Q: The target is a Swiss Army Knife 2H phosphoesterase domain-containing protein from Chlamydiota.

Target sequence: MLKKFIQQFALTAVLIATFPHPISAAIDYCVEDQPQVIEQVLQFEQKGILKQKDNGYLYVDVSNDYIKYALPLIEAAGKLVPPNHYTSKKGIGAHISVMYENEQIINEIWEIKELGQEFNFTVKELRTVKLNNNQKMKKLWLIAVEAPELERLRESYGLSPKLKGHDFHITVGSQIPGKPQEQKPVELLKEAA

Starting nanobody: QVQLQESGGGLVQAGDSLRLSCTTSGSTKNFSYMGWFRQAPGEEREFGASINGNGDTEYADSVKGRFTISRDNAKNTVYLQMNSLKAEDTAVYYCAARSRAKGPKRKYKSYWGQGTQVTVSS

Predicted complex (target, then binder):
Amino acid sequence: MLKKFIQQFALTAVLIATFPHPISAAIDYCVEDQPQVIEQVLQFEQKGILKQKDNGYLYVDVSNDYIKYALPLIEAAGKLVPPNHYTSKKGIGAHISVMYENEQIINEIWEIKELGQEFNFTVKELRTVKLNNNQKMKKLWLIAVEAPELERLRESYGLSPKLKGHDFHITVGSQIPGKPQEQKPVELLKEAA
Amino acid sequence: QVQLQESGGGLVQAGDSLRLSCTTSGSTKNFSYMGWFRQAPGEEREFGASINGNGDTEYADSVKGRFTISRDNAKNTVYLQMNSLKAEDTAVYYCAARSRAKGPKRKYKSYWGQGTQVTVSS
Repeated sequence: MLKKFIQQFALTAVLIATFPHPISAAIDYCVEDQPQVIEQVLQFEQKGILKQKDNGYLYVDVSNDYIKYALPLIEAAGKLVPPNHYTSKKGIGAHISVMYENEQIINEIWEIKELGQEFNFTVKELRTVKLNNNQKMKKLWLIAVEAPELERLRESYGLSPKLKGHDFHITVGSQIPGKPQEQKPVELLKEAA
Repeated sequence: QVQLQESGGGLVQAGDSLRLSCTTSGSTKNFSYMGWFRQAPGEEREFGASINGNGDTEYADSVKGRFTISRDNAKNTVYLQMNSLKAEDTAVYYCAARSRAKGPKRKYKSYWGQGTQVTVSS
């Protein structure tokens, strides 16, 4: 199938509404030029602790400040809400995904020896990614990071340096289109988990 | 001692549906992950679909929208509903499960079924 990522917009106002697979093609993203957000997040520690969920999901736990203090500075058309993993009582908070369960199983990775170790990253830029799921548009806001230490960690287990070729990032929020100002966030937080 | 047994494979025509079952000898609630992988002739085994202990599902891009994974803990069974089958779906389908991590080192055990053949004629 055509997973044309050429949406690099190499040039022009080419009109393309052609991406039926919101994540499956190389992800189309926009760089958002909002210096006030990047200036704020540069004040936070650019490191975190490698942790693992009971199901095996591997992530770097980073400061919740990346969501708490960046989200209010983002200028977005529409309502912007924090991620469920941040608002849920049992959520892991702000984090960088490192390794999914399925790649651990298929590659017979039994143990991650680096759990509890500190990993550094460098904040790169603010991005948005649009997801089209069952005709419901959702826009994610994320801080892209460069994380060579995480690339090397993945490679030390025989994996490609990045998850599905995507840059490491911290998700800071999302836009949910079409919702009037009902603003009952507690209900949304419970259901989105 | 955990055993996984797949069933439901067979020969079908493109566009047909098929449901695979994976029954475990232990309680499905003891697994933090159950999933389906597949291996076409001459290719490496690849991820298809998974369901975790919380019921969250994940799908490979090639099957998203056509395949649905579900779990019935009362029957210790995980299902893969495969709709709109294509010739490219021809493969041996393997069920896999992963036990919960225990202890401070978070060691896991993974278990594989023996596989069931799915053949989609064009």

A: However plausible they seem, the structures and binding effects described here are computed, not measured.

Q: Numbering each chain sequentially, what do the binder mutations Y33->S and K107->Q do?

A: Y33, in CDR1, rests against target E101, N102 and I105, while K107, in CDR3, forms a salt bridge with target E111. The pair is expected to reduce affinity, so the starting design remains the incumbent. The variant cannot be placed reliably. Losing the aromatic ring may matter, but neither mutation is isolated.

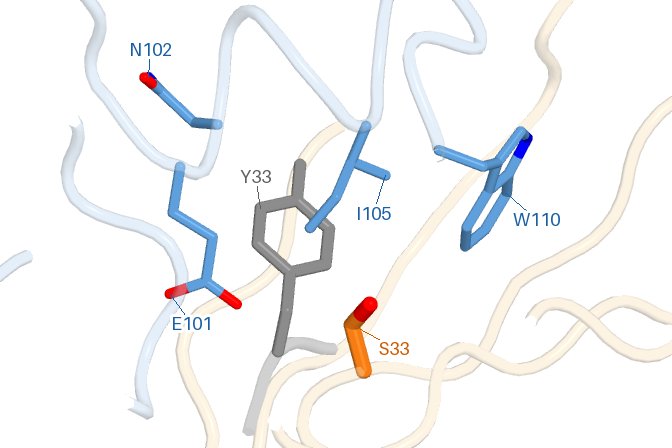
Binder Y33->S beside target E101, N102, I105 and W110, with the old side chain gray, the new one orange and target residues blue. In every panel, a dashed line is a polar contact in that particular model; some don't hold up in repeat predictions, and the text doesn't count them.

Q: What about R98->Q, K105->N, Y108->W and S110->N, all in CDR3?

A: R98 hydrogen-bonds to target Q104 and the I109 backbone. Y108 lies against target Q52 and G56 and bonds to the backbone of K53, D54, G56 and W110. K105 and S110 only graze target E111 and I105, respectively. This set is expected to reduce affinity sharply. No dependable binding mode emerges, possibly because the hydrogen bonds of R98 and Y108 are disturbed.

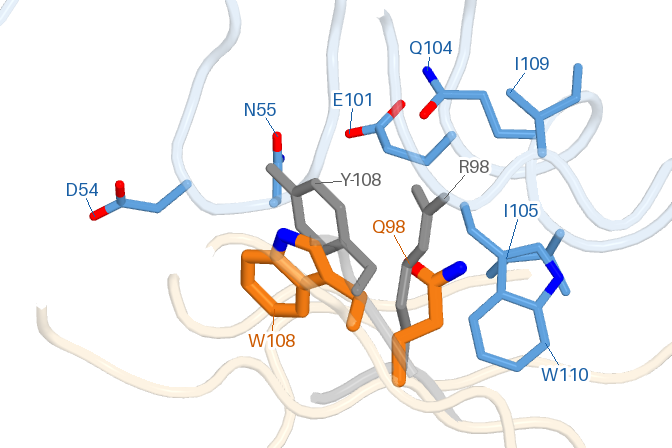
Binder Y108->W and R98->Q, overlaid on the earlier pose, near target D54, N55, Q104, I109 and W110.

Q: How do G53->S and K105->P fare?

A: Binder G53, in CDR2, has no lasting contact, and K105 brushes target E111. The change is expected to enhance affinity, making this the incumbent. The binder shifts: P105 settles against target E111, K107 loses its salt bridge there, and S53 stays unengaged. Proline may stiffen CDR3 in a useful shape, though the serine could contribute.

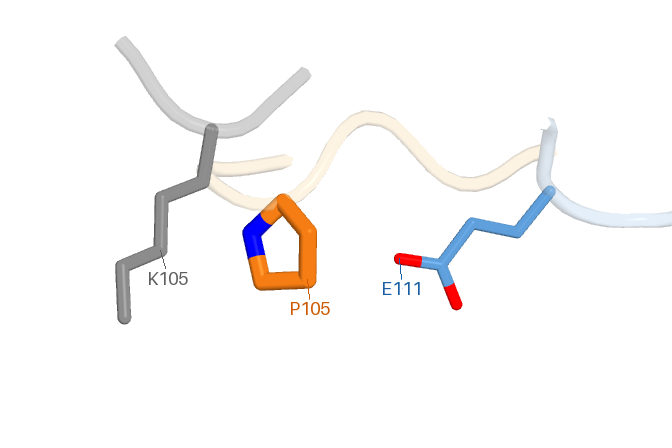
Binder K105->P beside target E111.

Q: And S50->T with Y59->F?

A: Neither CDR2 residue touches the target steadily. The mutations are expected to reduce affinity greatly and are dropped. The variant's position is uncertain, and the contacts do not explain the loss.

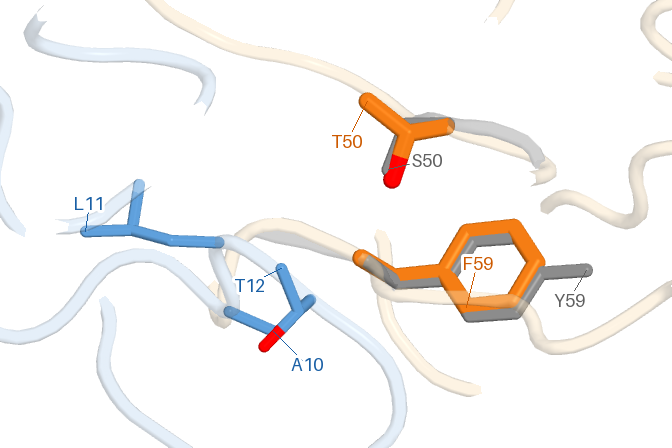
Binder Y59->F and S50->T, overlaid on the earlier pose, with target A10, L11 and T12.

Q: What happens with R98->K and S110->D?

A: R98 bonds to target Q104 and I109 and leans on I105, while S110 skims target I105 and W110. A large reduction in affinity is expected, so the incumbent stands. No trustworthy pose results. Lysine keeps the charge but may not reproduce arginine's branched hydrogen bonding, and the added acid could also hurt.

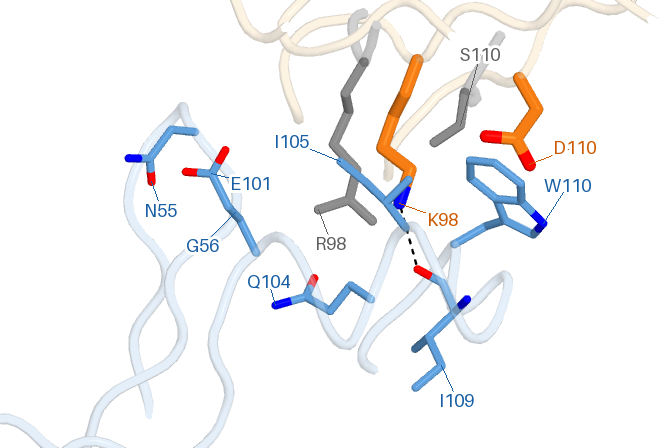
Binder R98->K and S110->D near target Q104, I105, I109 and W110.

Q: What comes of E58->L with R106->N?

A: E58, in CDR2, touches target K190. R106, in CDR3, bonds to the target backbone at Q52 and K53, pairs with D54 and rests on L115. This round is expected to reduce affinity markedly and is discarded. The new contacts are unclear, but asparagine may be too short to span that patch.

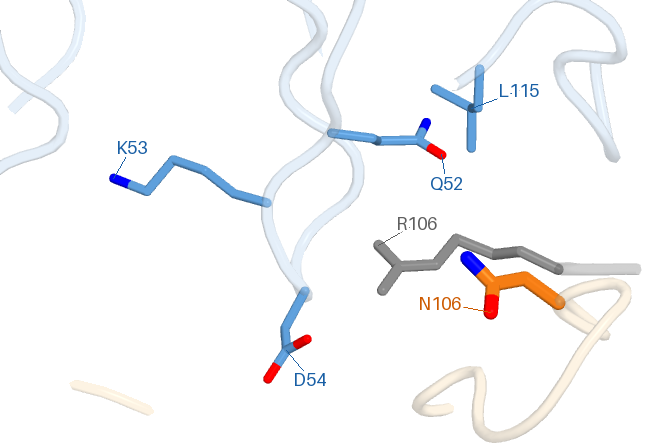
Binder R106->N, overlaid on the earlier pose, near target Q52, K53, D54 and L115.

Q: And E58->L with Y108->V?

A: E58 meets target K190, and Y108 fits along the target's Q52 to G56 stretch while its main chain bonds to W110. Affinity is expected to be much reduced, leaving the incumbent in place. There is no reliable pose. Valine lacks tyrosine's reach and hydroxyl, a plausible cause, although E58->L may share responsibility.

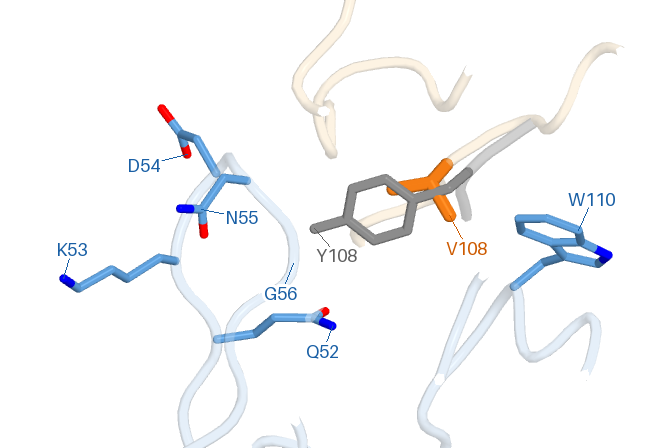
Binder Y108->V beside target Q52 through G56 and W110.

Q: What do R106->G and S110->D do?

A: R106 spans target Q52, K53, D54 and L115, whereas S110 hardly reaches target I105 and W110. They are expected to reduce affinity steeply, and neither is kept. The binder has no clear placement. Glycine removes the whole side chain and may loosen the loop, while the aspartate's part is unknown.

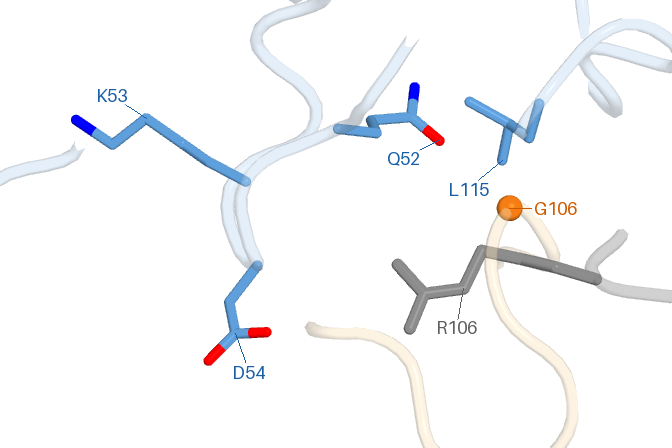
Binder R106->G near target Q52, K53, D54 and L115.

Q: How about Y33->L with S110->R?

A: Y33 sits against target E101 and I105, and S110 lies at the edge of target I105 and W110. The pair is expected to reduce affinity substantially, so the incumbent holds. With no firm pose, the reason is tentative: leucine may cover the target helix less well than a flat ring, or arginine may crowd the interface.

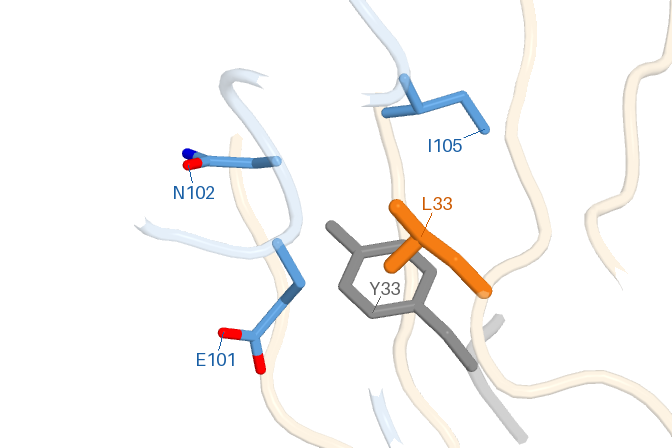
Binder Y33->L beside target E101, N102 and I105.

Q: What follows from S32->A, Y33->W, A101->L and K107->R?

A: In CDR1, S32 touches target N55, and Y33 meets target E101 and I105. In CDR3, A101 has no steady partner, and K107 rests on target E111. Together the mutations are expected to enhance affinity greatly, and all enter the incumbent.

The binder repositions. W33 covers target E101, N102 and I105, R107 forms a salt bridge with target E111, A32 stays on target N55, and L101 has no lasting contact. Tryptophan's broader ring may suit the helix, but no single mutation can take the credit.

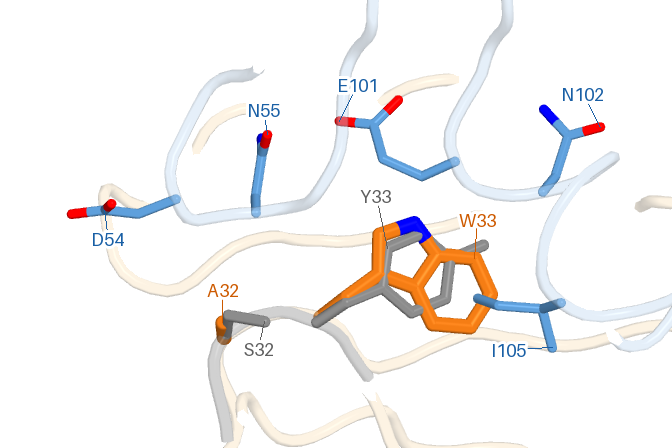
Binder Y33->W and S32->A near target D54, N55, E101, N102 and I105.

Q: And E58->D with R106->G?

A: E58 now lacks a steady contact, while R106 still engages target Q52, K53, D54 and L115. This is expected to reduce affinity severely and is set aside. In a shifted pose, G106 makes only a backbone hydrogen bond with target I112, and P105 leaves target E111. Since D58 is also unengaged, the missing arginine side chain is the likelier cause.

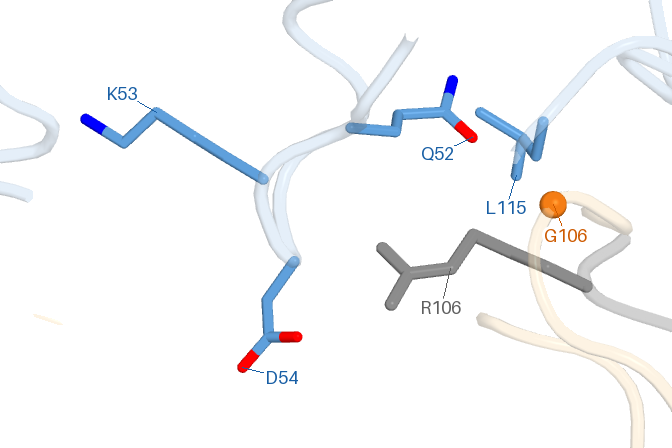
Binder R106->G with target Q52, K53, D54 and L115.

Q: What about A32->V and R107->I?

A: A32 touches target N55, and R107 pairs with target E111. Enhanced affinity is expected, and this becomes the incumbent. V32 reaches target D54 as well as N55, and I107 lies against target E111. Binder R98 gains a bond to the target's N55 backbone, while Y108 adds contact with N55 and a bond to the G56 backbone. A snugger fit around this target loop may outweigh the lost salt bridge.

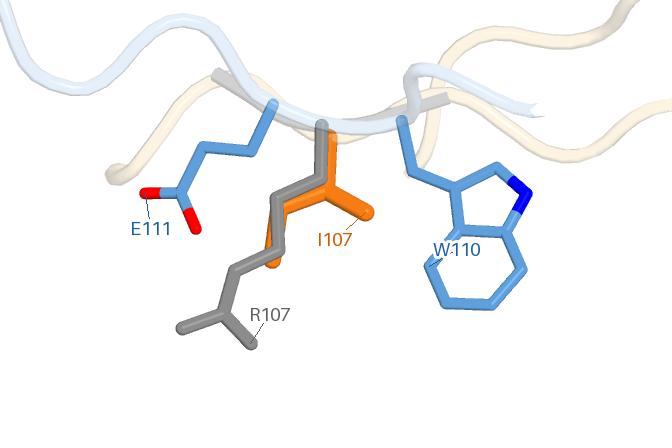
Binder R107->I near target W110 and E111, with the old binder overlaid on the new pose.

Q: How do R106->F and Y108->R fare?

A: R106 contacts target Q52, K53 and L115, and Y108 engages target Q52 through G56 and W110. The mutations are expected to reduce affinity heavily and are not carried forward. No convincing pose appears. Flexible arginine may be a poor substitute for a ring fitted against the target's backbone, and the phenylalanine's effect cannot be separated.

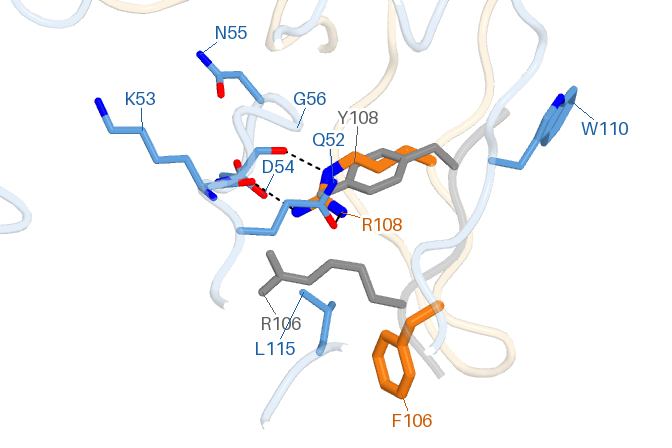
Binder Y108->R and R106->F near target Q52 through G56, W110 and L115.

Q: What do P105->S and I107->G do?

A: Both old residues press on target E111. Replacing them is expected to reduce affinity, so the incumbent stays. S105 merely brushes target E111, G107 grazes target W110, and R106 loses its hold on target Q52 and its bond to K53. A more flexible loop may position R106 less well.

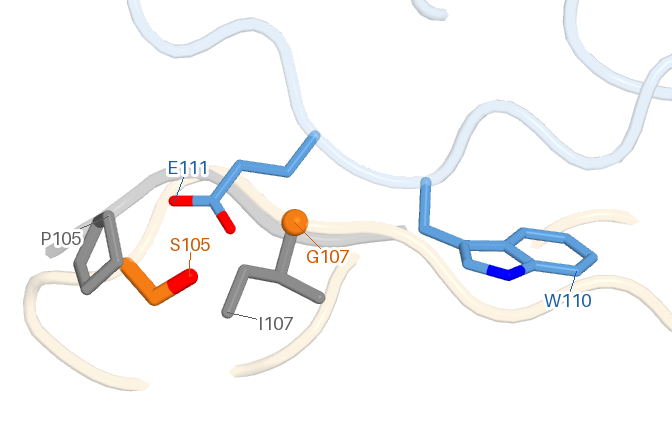
Binder I107->G and P105->S beside target W110 and E111.

Q: And R100->K with R106->Y?

A: R100, in CDR3, forms a salt bridge with target D54. R106 bonds to the target's Q52 and K53 backbone and touches L115. Affinity is expected to be essentially unchanged, and the incumbent is retained. K100 touches target D54 without the bridge, and Y106 lies along target Q52, K53 and D54. Packing by a large side chain can apparently stand in for arginine's bonds here.

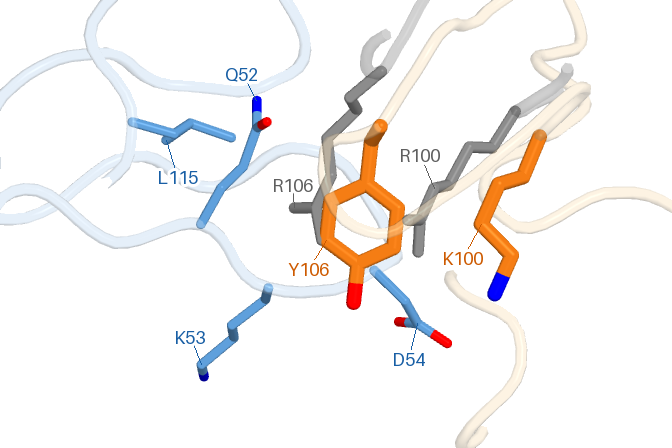
Binder R106->Y and R100->K near target Q52, K53, D54 and L115.

Q: What happens with V32->S and Y108->R?

A: V32 rests on target D54 and N55, within the Q52 to G56 stretch that Y108 grips. This round is expected to reduce affinity strongly and is dropped. The binder moves, and S32 scarcely reaches target D54. R108 keeps the backbone bond to target W110, bonds to the N55 backbone and pairs with E101. Other contacts appear, including a salt bridge from R98 to target E101, but R98, R100 and R106 lose bonds to target N55, D54 and Q52, respectively. New charge pairs seem unable to replace the original fit.

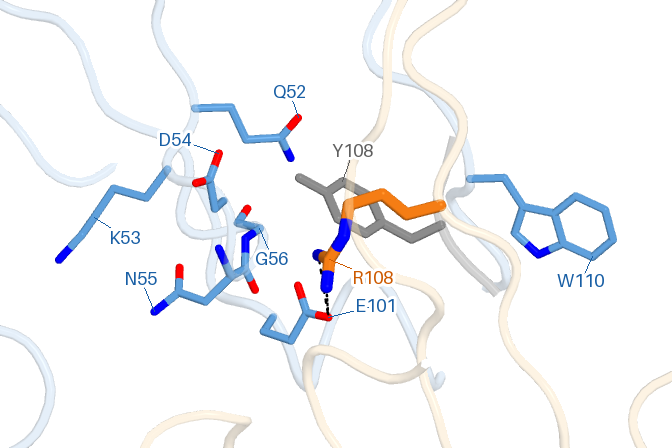
Binder Y108->R near target Q52 through G56, E101 and W110.

Q: How about E58->D with Y108->G?

A: E58 has no stable partner, while Y108 holds target Q52 through G56 and W110. Greatly reduced affinity is expected, and the incumbent remains. D58 stays unengaged, and G108 only skims target W110. The binder shifts, bringing L101 onto target Q52 and D54, while V32 and R106 lose contacts in that stretch. This suggests that the tyrosine anchors the surrounding interface.

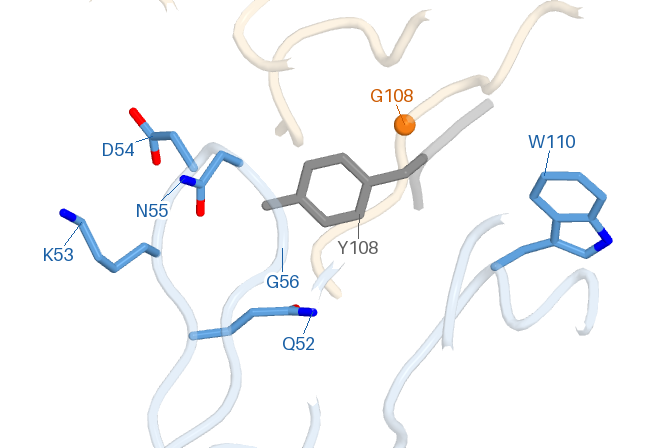
Binder Y108->G beside target Q52 through G56 and W110.

Q: Which design comes out best overall?

A: The incumbent carrying S32->V, Y33->W, G53->S, A101->L, K105->P and K107->I, which together are expected to enhance affinity greatly over the start.

Final sequence: QVQLQESGGGLVQAGDSLRLSCTTSGSTKNFVWMGWFRQAPGEEREFGASINSNGDTEYADSVKGRFTISRDNAKNTVYLQMNSLKAEDTAVYYCAARSRLKGPPRIYKSYWGQGTQVTVSS

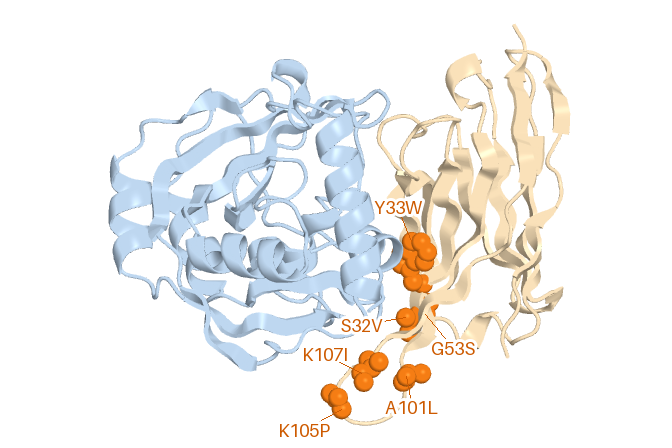
The whole final complex, target pale blue and binder pale orange, with side chains that differ from the start as orange spheres.

Q: What does this target want from a binder?

A: The predictions favor gripping two patches, although mutations always come in groups, so individual preferences are inferred. Along the target's Q52 to G56 stretch, they favor binder Y108 for packing and hydrogen bonds, a compact hydrophobic valine at 32, and a large residue at 106, arginine or tyrosine. Arginine or lysine at binder 100 meets target D54.

On the target helix from E101 to I106, they favor an aromatic at binder 33, tryptophan in the best design, and a hydrogen-bonding arginine at 98, supported by framework F37, R45, F47 and W112. Beside target E111, binder P105 and I107 supply packing with no need for a salt bridge.

The predictions argue against replacing binder Y108 or R98, removing the ring at 33, shortening 106 or loosening CDR3 with glycine. They also suggest caution at binder 50, 58, 59 and 110, where contact is sparse but every variant tried is expected to reduce affinity.